The target was the transcription antitermination protein NusB from Xanthomonas campestris pv. campestris. Its site was a largely helical surface on which greasy and aromatic side chains lay among arginines and glutamines.

Target sequence: MSKPGGHARHGRRDGIDPVLRSRARRRALQAVYAWQIAGGFAKQVIAQFAHEQAHEVADLAYFESLVEGVLSNRSELDTALTPYLDRGVEEVDAIERAVLRLAAYELLYRQDVPYRVVINEAIETAKRFGSEHGHTYVNGVLDRAAVEWRKMESGASGA

The starting binder, an 82-residue miniprotein: MKITPENIEEIEKELRKEAKERIKNEEDLKELLQAVAIFMSGLLDFLFDPKQRKNRKRYKKRMKKFDKIAKEIARRLKEQEQ

All the structures and binding effects described here came from computational prediction, and none from the bench.

The binder laid its second helix across the target's Q30, Y33, A34, I37 and F49, while its second and third helices both reached F129. Each design was made from the best one so far, which I call the template, and was compared with it.

The first design combined L47M, R56Q and K60P. Binder L47 and K60 had leaned on target F129, K60 had also hydrogen-bonded to the backbone of target R128 and G130, and R56 had sat near the like charge of R128. The set was a predicted loss for binding. Methionine kept the F129 contact and glutamine removed the repulsion, but proline held nothing steadily. Losing the lysine's bonds and straining the third helix probably outweighed any relief.

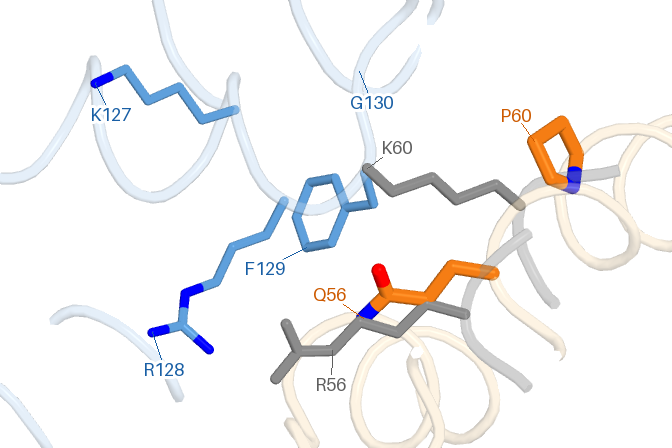
K60P and R56Q beside target K127, R128, F129 and G130, with old side chains gray, new ones orange and target residues blue. The close-ups each come from a single predicted structure, whose polar contacts are dashed; the text follows the consensus of the predictions, so the two can differ.

Next came A37L and I38P. Binder A37 had nestled against target A34 and I37, and I38 had grazed target Q48. Following these swaps, the complex showed severely impaired binding in the prediction, and the binder found no reliable placement. Leucine may have been too bulky, proline may have broken the main binding helix, or both.

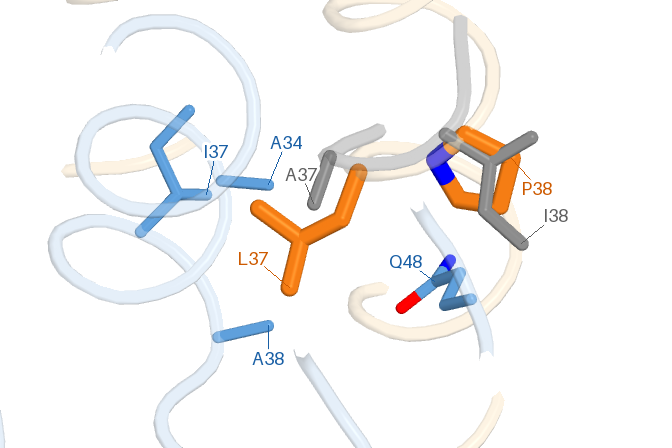
A37L and I38P laid onto the template's pose, near target A34, I37, A38 and Q48.

L44N, F48Y and K60H changed three residues that had all touched target F129, with L44 also meeting target Q30 and Y33, F48 meeting R26, and K60 bonding to the nearby backbone. Judged against the template, the variant's modelled hold was far looser. With no trustworthy pose to inspect, I could only suspect the polar asparagine in a greasy patch, or the loss of lysine's reach.

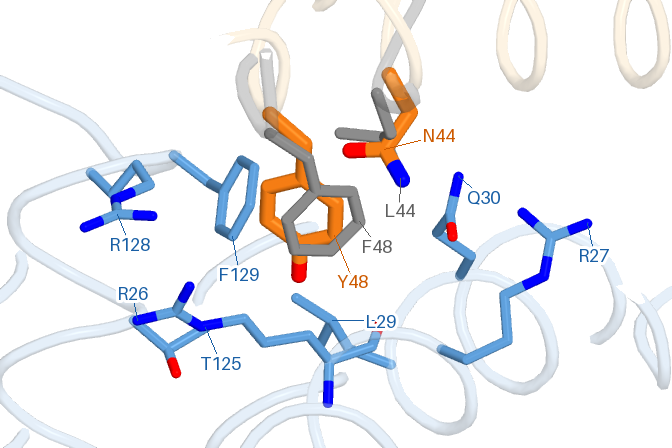
F48Y and L44N laid onto the template's pose, with target R26, Q30, R128 and F129 among their neighbours.

K30R replaced a second-helix lysine that had no lasting contact with the target. It was a predicted gain for binding and became the template. The arginine made no lasting contact either, and binder D45 lost its salt bridge to target R27, so the contacts did not explain the gain.

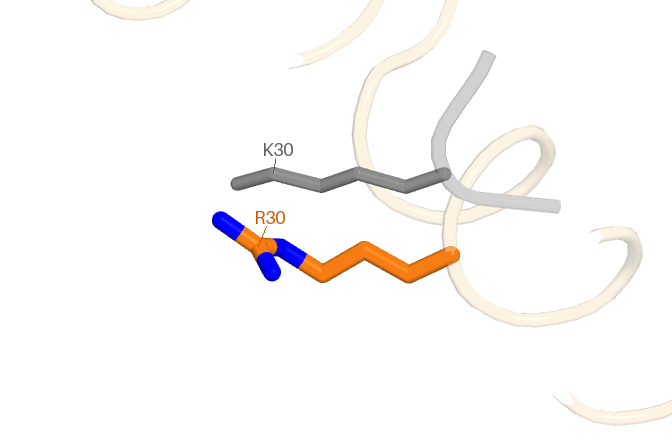
K30R, with no target residue close enough to draw.

Q34K, M40L and G42R were then tried together. Binder Q34 had brushed target A38, M40 had lain against target Y33 and I37, and G42 had only skimmed target Q30. The complex showed greatly impaired computed binding. The lysine and leucine kept their predecessors' contacts and the arginine formed a salt bridge with target E52, but binder S41 lost a hydrogen bond to the target's Q30 backbone. A long side chain in place of glycine may have unsettled the helix's seating.

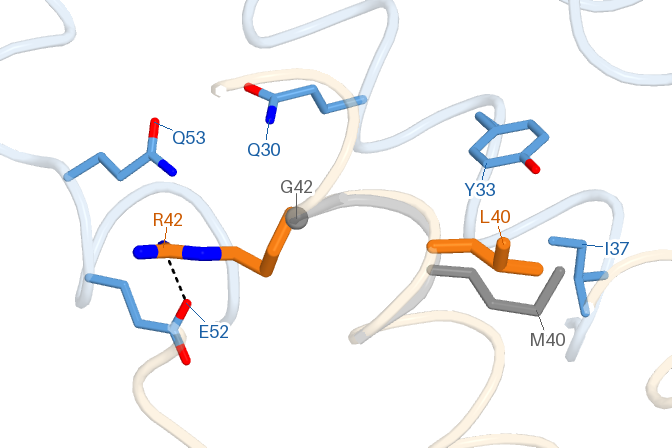
M40L and G42R near target Q30, Y33, I37 and E52.

Another design carried A37S, S41D and D45Q. Binder A37 had sat against target A34 and I37, S41 had touched target F49, and both S41 and D45 had hydrogen-bonded to target Q30. The variant's predicted hold was much looser, with no dependable pose. Burying a hydroxyl and a charge along the close-fitting face was plausibly costly, though the swaps could not be separated.

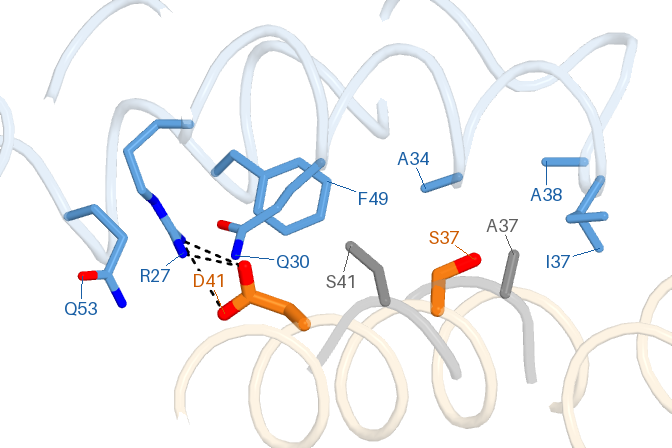
S41D and A37S near target Q30, A34, I37 and F49.

Q34E, S41N and F48Y altered the binder's light touch on target A38, its serine at target Q30 and F49, and its phenylalanine, by then against target R128 and F129. The combination was predicted to be about binding-neutral, so the template stayed. Glutamate still only brushed A38. Asparagine added a hydrogen bond to Q30 but gave up F49, while tyrosine reached R26 and made a backbone hydrogen bond with R128. The extra bonds may only have repaid the cost of shedding water.

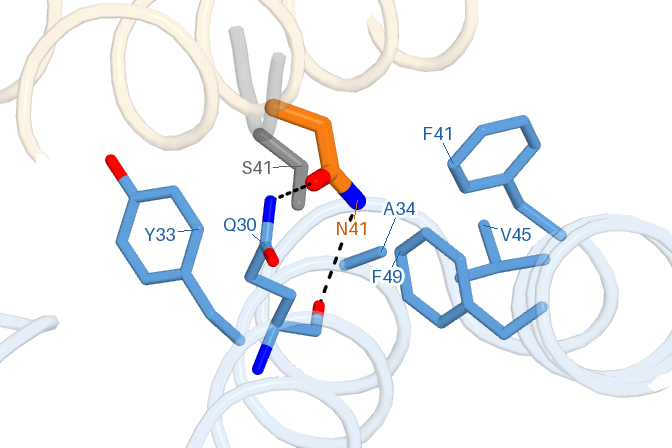
S41N among target Q30, Y33, A34 and F49.

S41A came paired with M63I. The binder's serine had bonded to target Q30 and touched F49, and its methionine, on the third helix, had rested on target Y33. Following these swaps, the complex showed improved predicted binding, and both were carried forward. Alanine kept the backbone hydrogen bond with Q30 and the F49 contact, isoleucine scarcely reached Y33, and binder D45 regained target R27. A small, helix-favoring side chain may have suited position 41, although neither swap was tested alone.

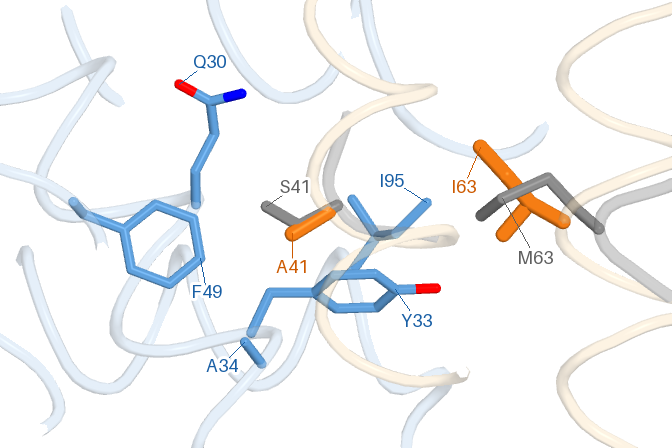
S41A and M63I near target Q30, Y33, F49 and I95.

I38Q changed a binder residue that now lay against target Q48. The variant's modelled hold was neither appreciably firmer nor looser, and isoleucine stayed. Glutamine hydrogen-bonded to Q48, apparently an even trade for the nonpolar contact.

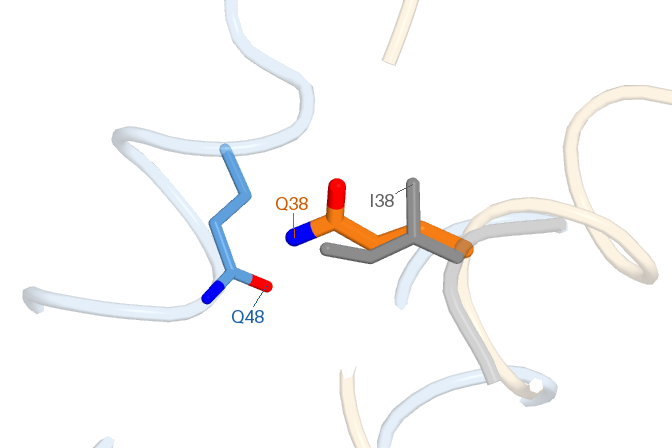
I38Q beside target Q48.

The next design joined Q34K, L47I and F48A. Binder Q34 had grazed target A38, L47 had touched target F129, and F48 had met both R26 and F129. This was a predicted gain for binding and became the template. Lysine still just grazed A38, isoleucine added target R128 to the F129 contact, and alanine reached both of the old ring's partners. Trimming the ring may have let the helix settle, but the credit belonged to the set. Q34K now looked an unlikely culprit for the earlier loss.

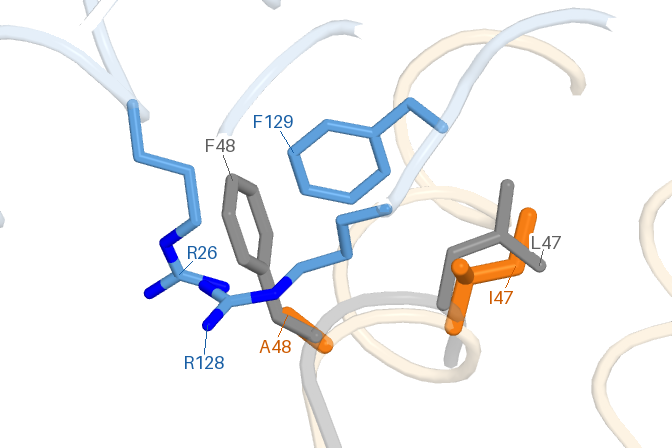
F48A and L47I against target R26, R128 and F129.

E18H fell on the binder's first helix, where the glutamate had no persistent target contact. Computed binding was essentially unchanged, and the swap was not kept. Histidine also stayed clear of the target, which probably explained the indifference.

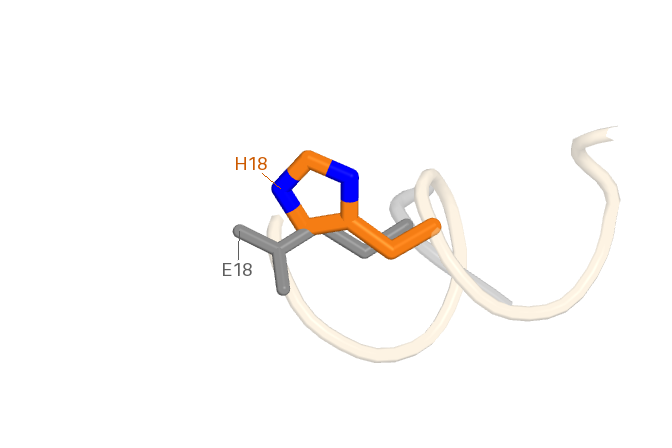
E18H, with no target residue within drawing distance.

G42R returned alongside R53E. The binder's glycine had skimmed target Q30, and its R53 had held nothing steadily. Against the template, the variant's predicted hold was far looser. The new arginine again paired with target E52, and the glutamate found no partner. The salt bridge evidently could not offset the cost, whether that came from filling the glycine's space or from reversing the charge at 53.

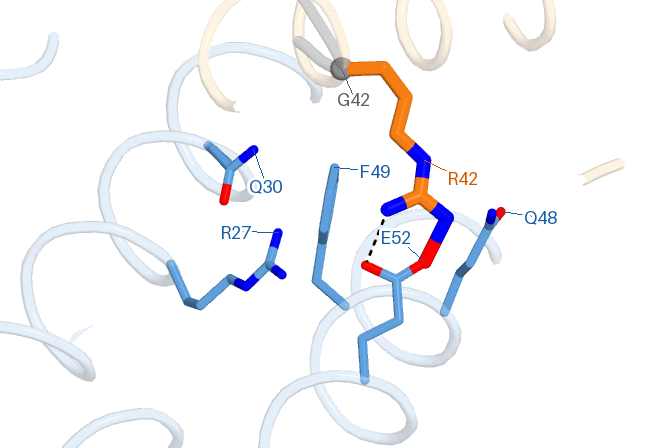
G42R near target R27, Q30, F49 and E52.

M40L and G42R were also tried as a pair, replacing the binder's methionine on target Y33 and I37 and its glycine near Q30. They were a predicted loss for binding. Leucine kept both contacts, while arginine only brushed Q30 and made no salt bridge. G42R was common to several losing designs, which cast suspicion on it without clearing the leucine.

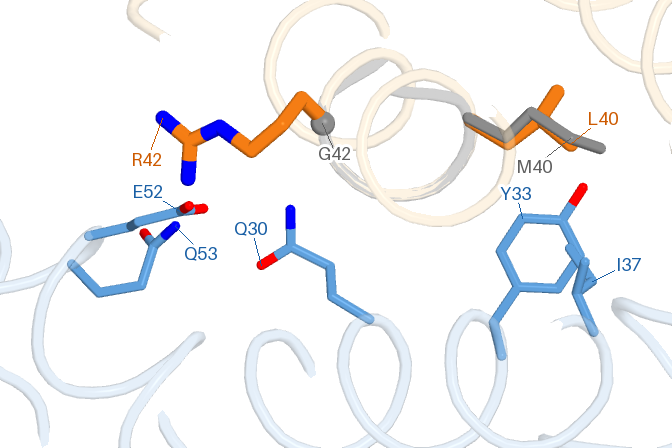
M40L and G42R with target Q30, Y33, I37, E52 and Q53.

L33W was combined with D45Y. Binder L33 had covered target I37 and A38, and D45 had a hydrogen bond to target Q30 and a salt bridge, now with R26. The modelled complex showed sharply impaired binding. Tryptophan kept the leucine's contacts and bonded to the target's I37 backbone, but tyrosine gave up both polar links to lie against target Q53, and binder I38 left target Q48. Removing the acid beside the target's arginines seemed the likelier cause, though tryptophan's bulk may have contributed.

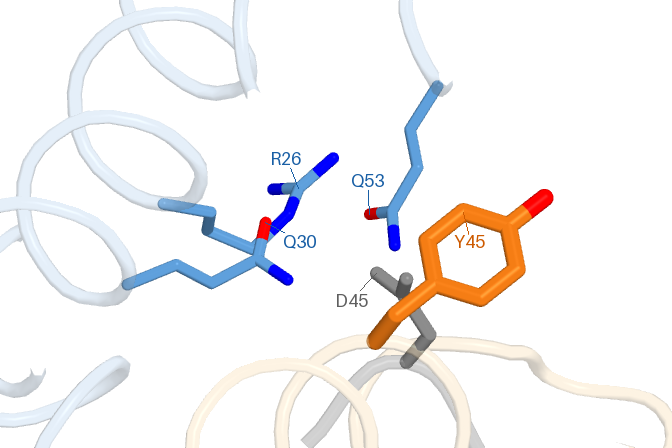
D45Y near target R26, Q30 and Q53.

A41I and G42M enlarged neighbouring binder residues, the alanine against target Q30 and F49 and the glycine just short of Q30. The variant's predicted hold was much looser. Isoleucine added contacts with target A34 and V45, and methionine found none that lasted. Meanwhile binder A37 lost target A34 and binder I38 lost target Q48, as though the added bulk had propped the helix away.

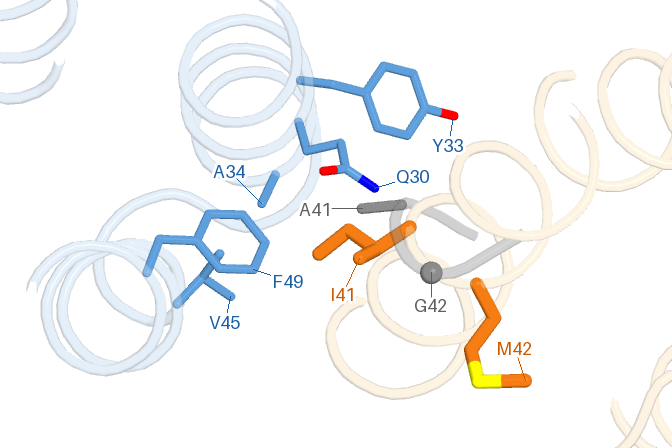
A41I and G42M near target Q30, A34, V45 and F49.

K61R exchanged a third-helix lysine that had no regular contact with the target. It was roughly binding-neutral in the prediction and was not adopted. Arginine kept the charge and likewise touched nothing steadily, so little had changed at the interface.

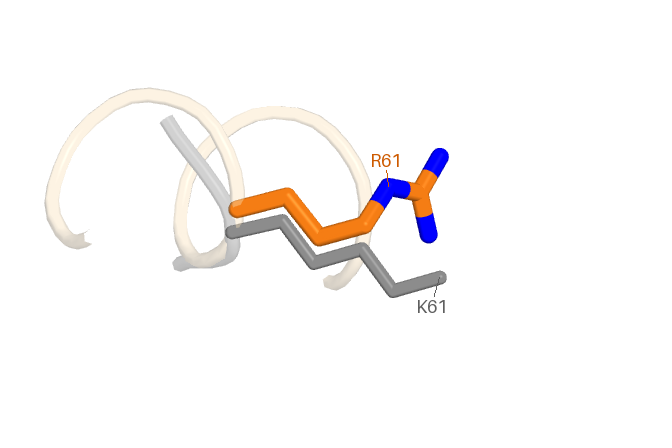
K61R, with no target residue near enough to show.

A37T replaced the binder alanine tucked against target A34 and I37. Following this single swap, the complex showed greatly impaired predicted binding. The pose shifted: threonine met target A34 and V45, binder R30, L33 and L77 moved onto target F41, and binder I38, A41 and L44 lost their contacts with target Q48, Q30 and I95, respectively. Together with the leucine and serine designs, this suggested a snug, nonpolar spot with little room beyond a methyl group.

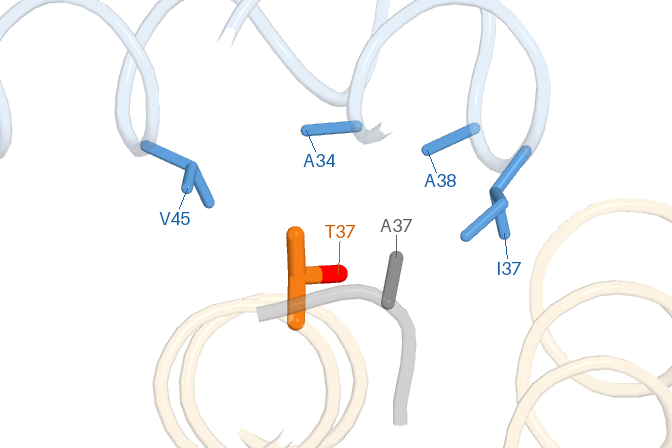
A37T near target A34, I37, A38 and V45.

The best design overall was therefore the one that added Q34K, L47I and F48A to K30R, S41A and M63I. It had a confidently modelled interface and was predicted to bind far better than the starting binder.

Its sequence: MKITPENIEEIEKELRKEAKERIKNEEDLRELLKAVAIFMAGLLDFIADPKQRKNRKRYKKRIKKFDKIAKEIARRLKEQEQ

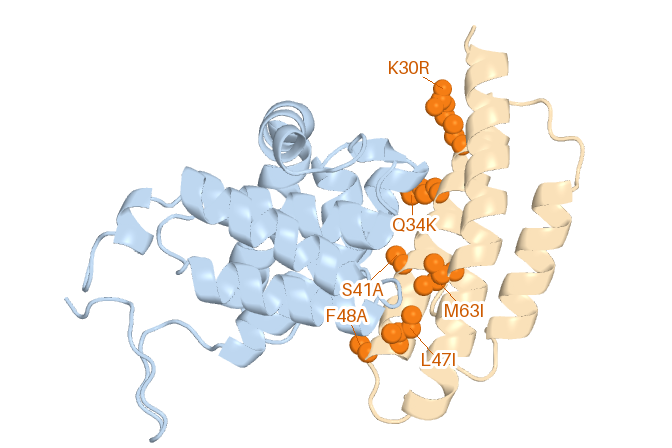
The final complex, with the target pale blue, the binder pale orange and side chains that differ from the start as orange spheres.

For this target, the predictions favored a helix lying close to the surface, with alanine at binder 37 against target A34 and I37, and a compact, uncharged residue at 41 against target Q30 and F49. Around these they favored nonpolar side chains: binder L33 and M40 over target I37, and L44 and I47 at target F129, where alanine sufficed at binder 48. The polar anchors were binder D45, pairing with target R26 or R27 and bonding to Q30, and binder K60, reaching the backbone of target R128 and G130. Binder 38 accepted isoleucine or glutamine.

The predictions argued against enlarging binder A37, the clearest warning because it was tested alone. From combined swaps, they also disfavored replacing G42, putting charge or branched bulk at 41, giving up L44, D45 or K60, and placing proline in the contacting helices. New hydrogen bonds and salt bridges did not in themselves bring predicted gains, and keeping the helix closely seated appeared to matter more.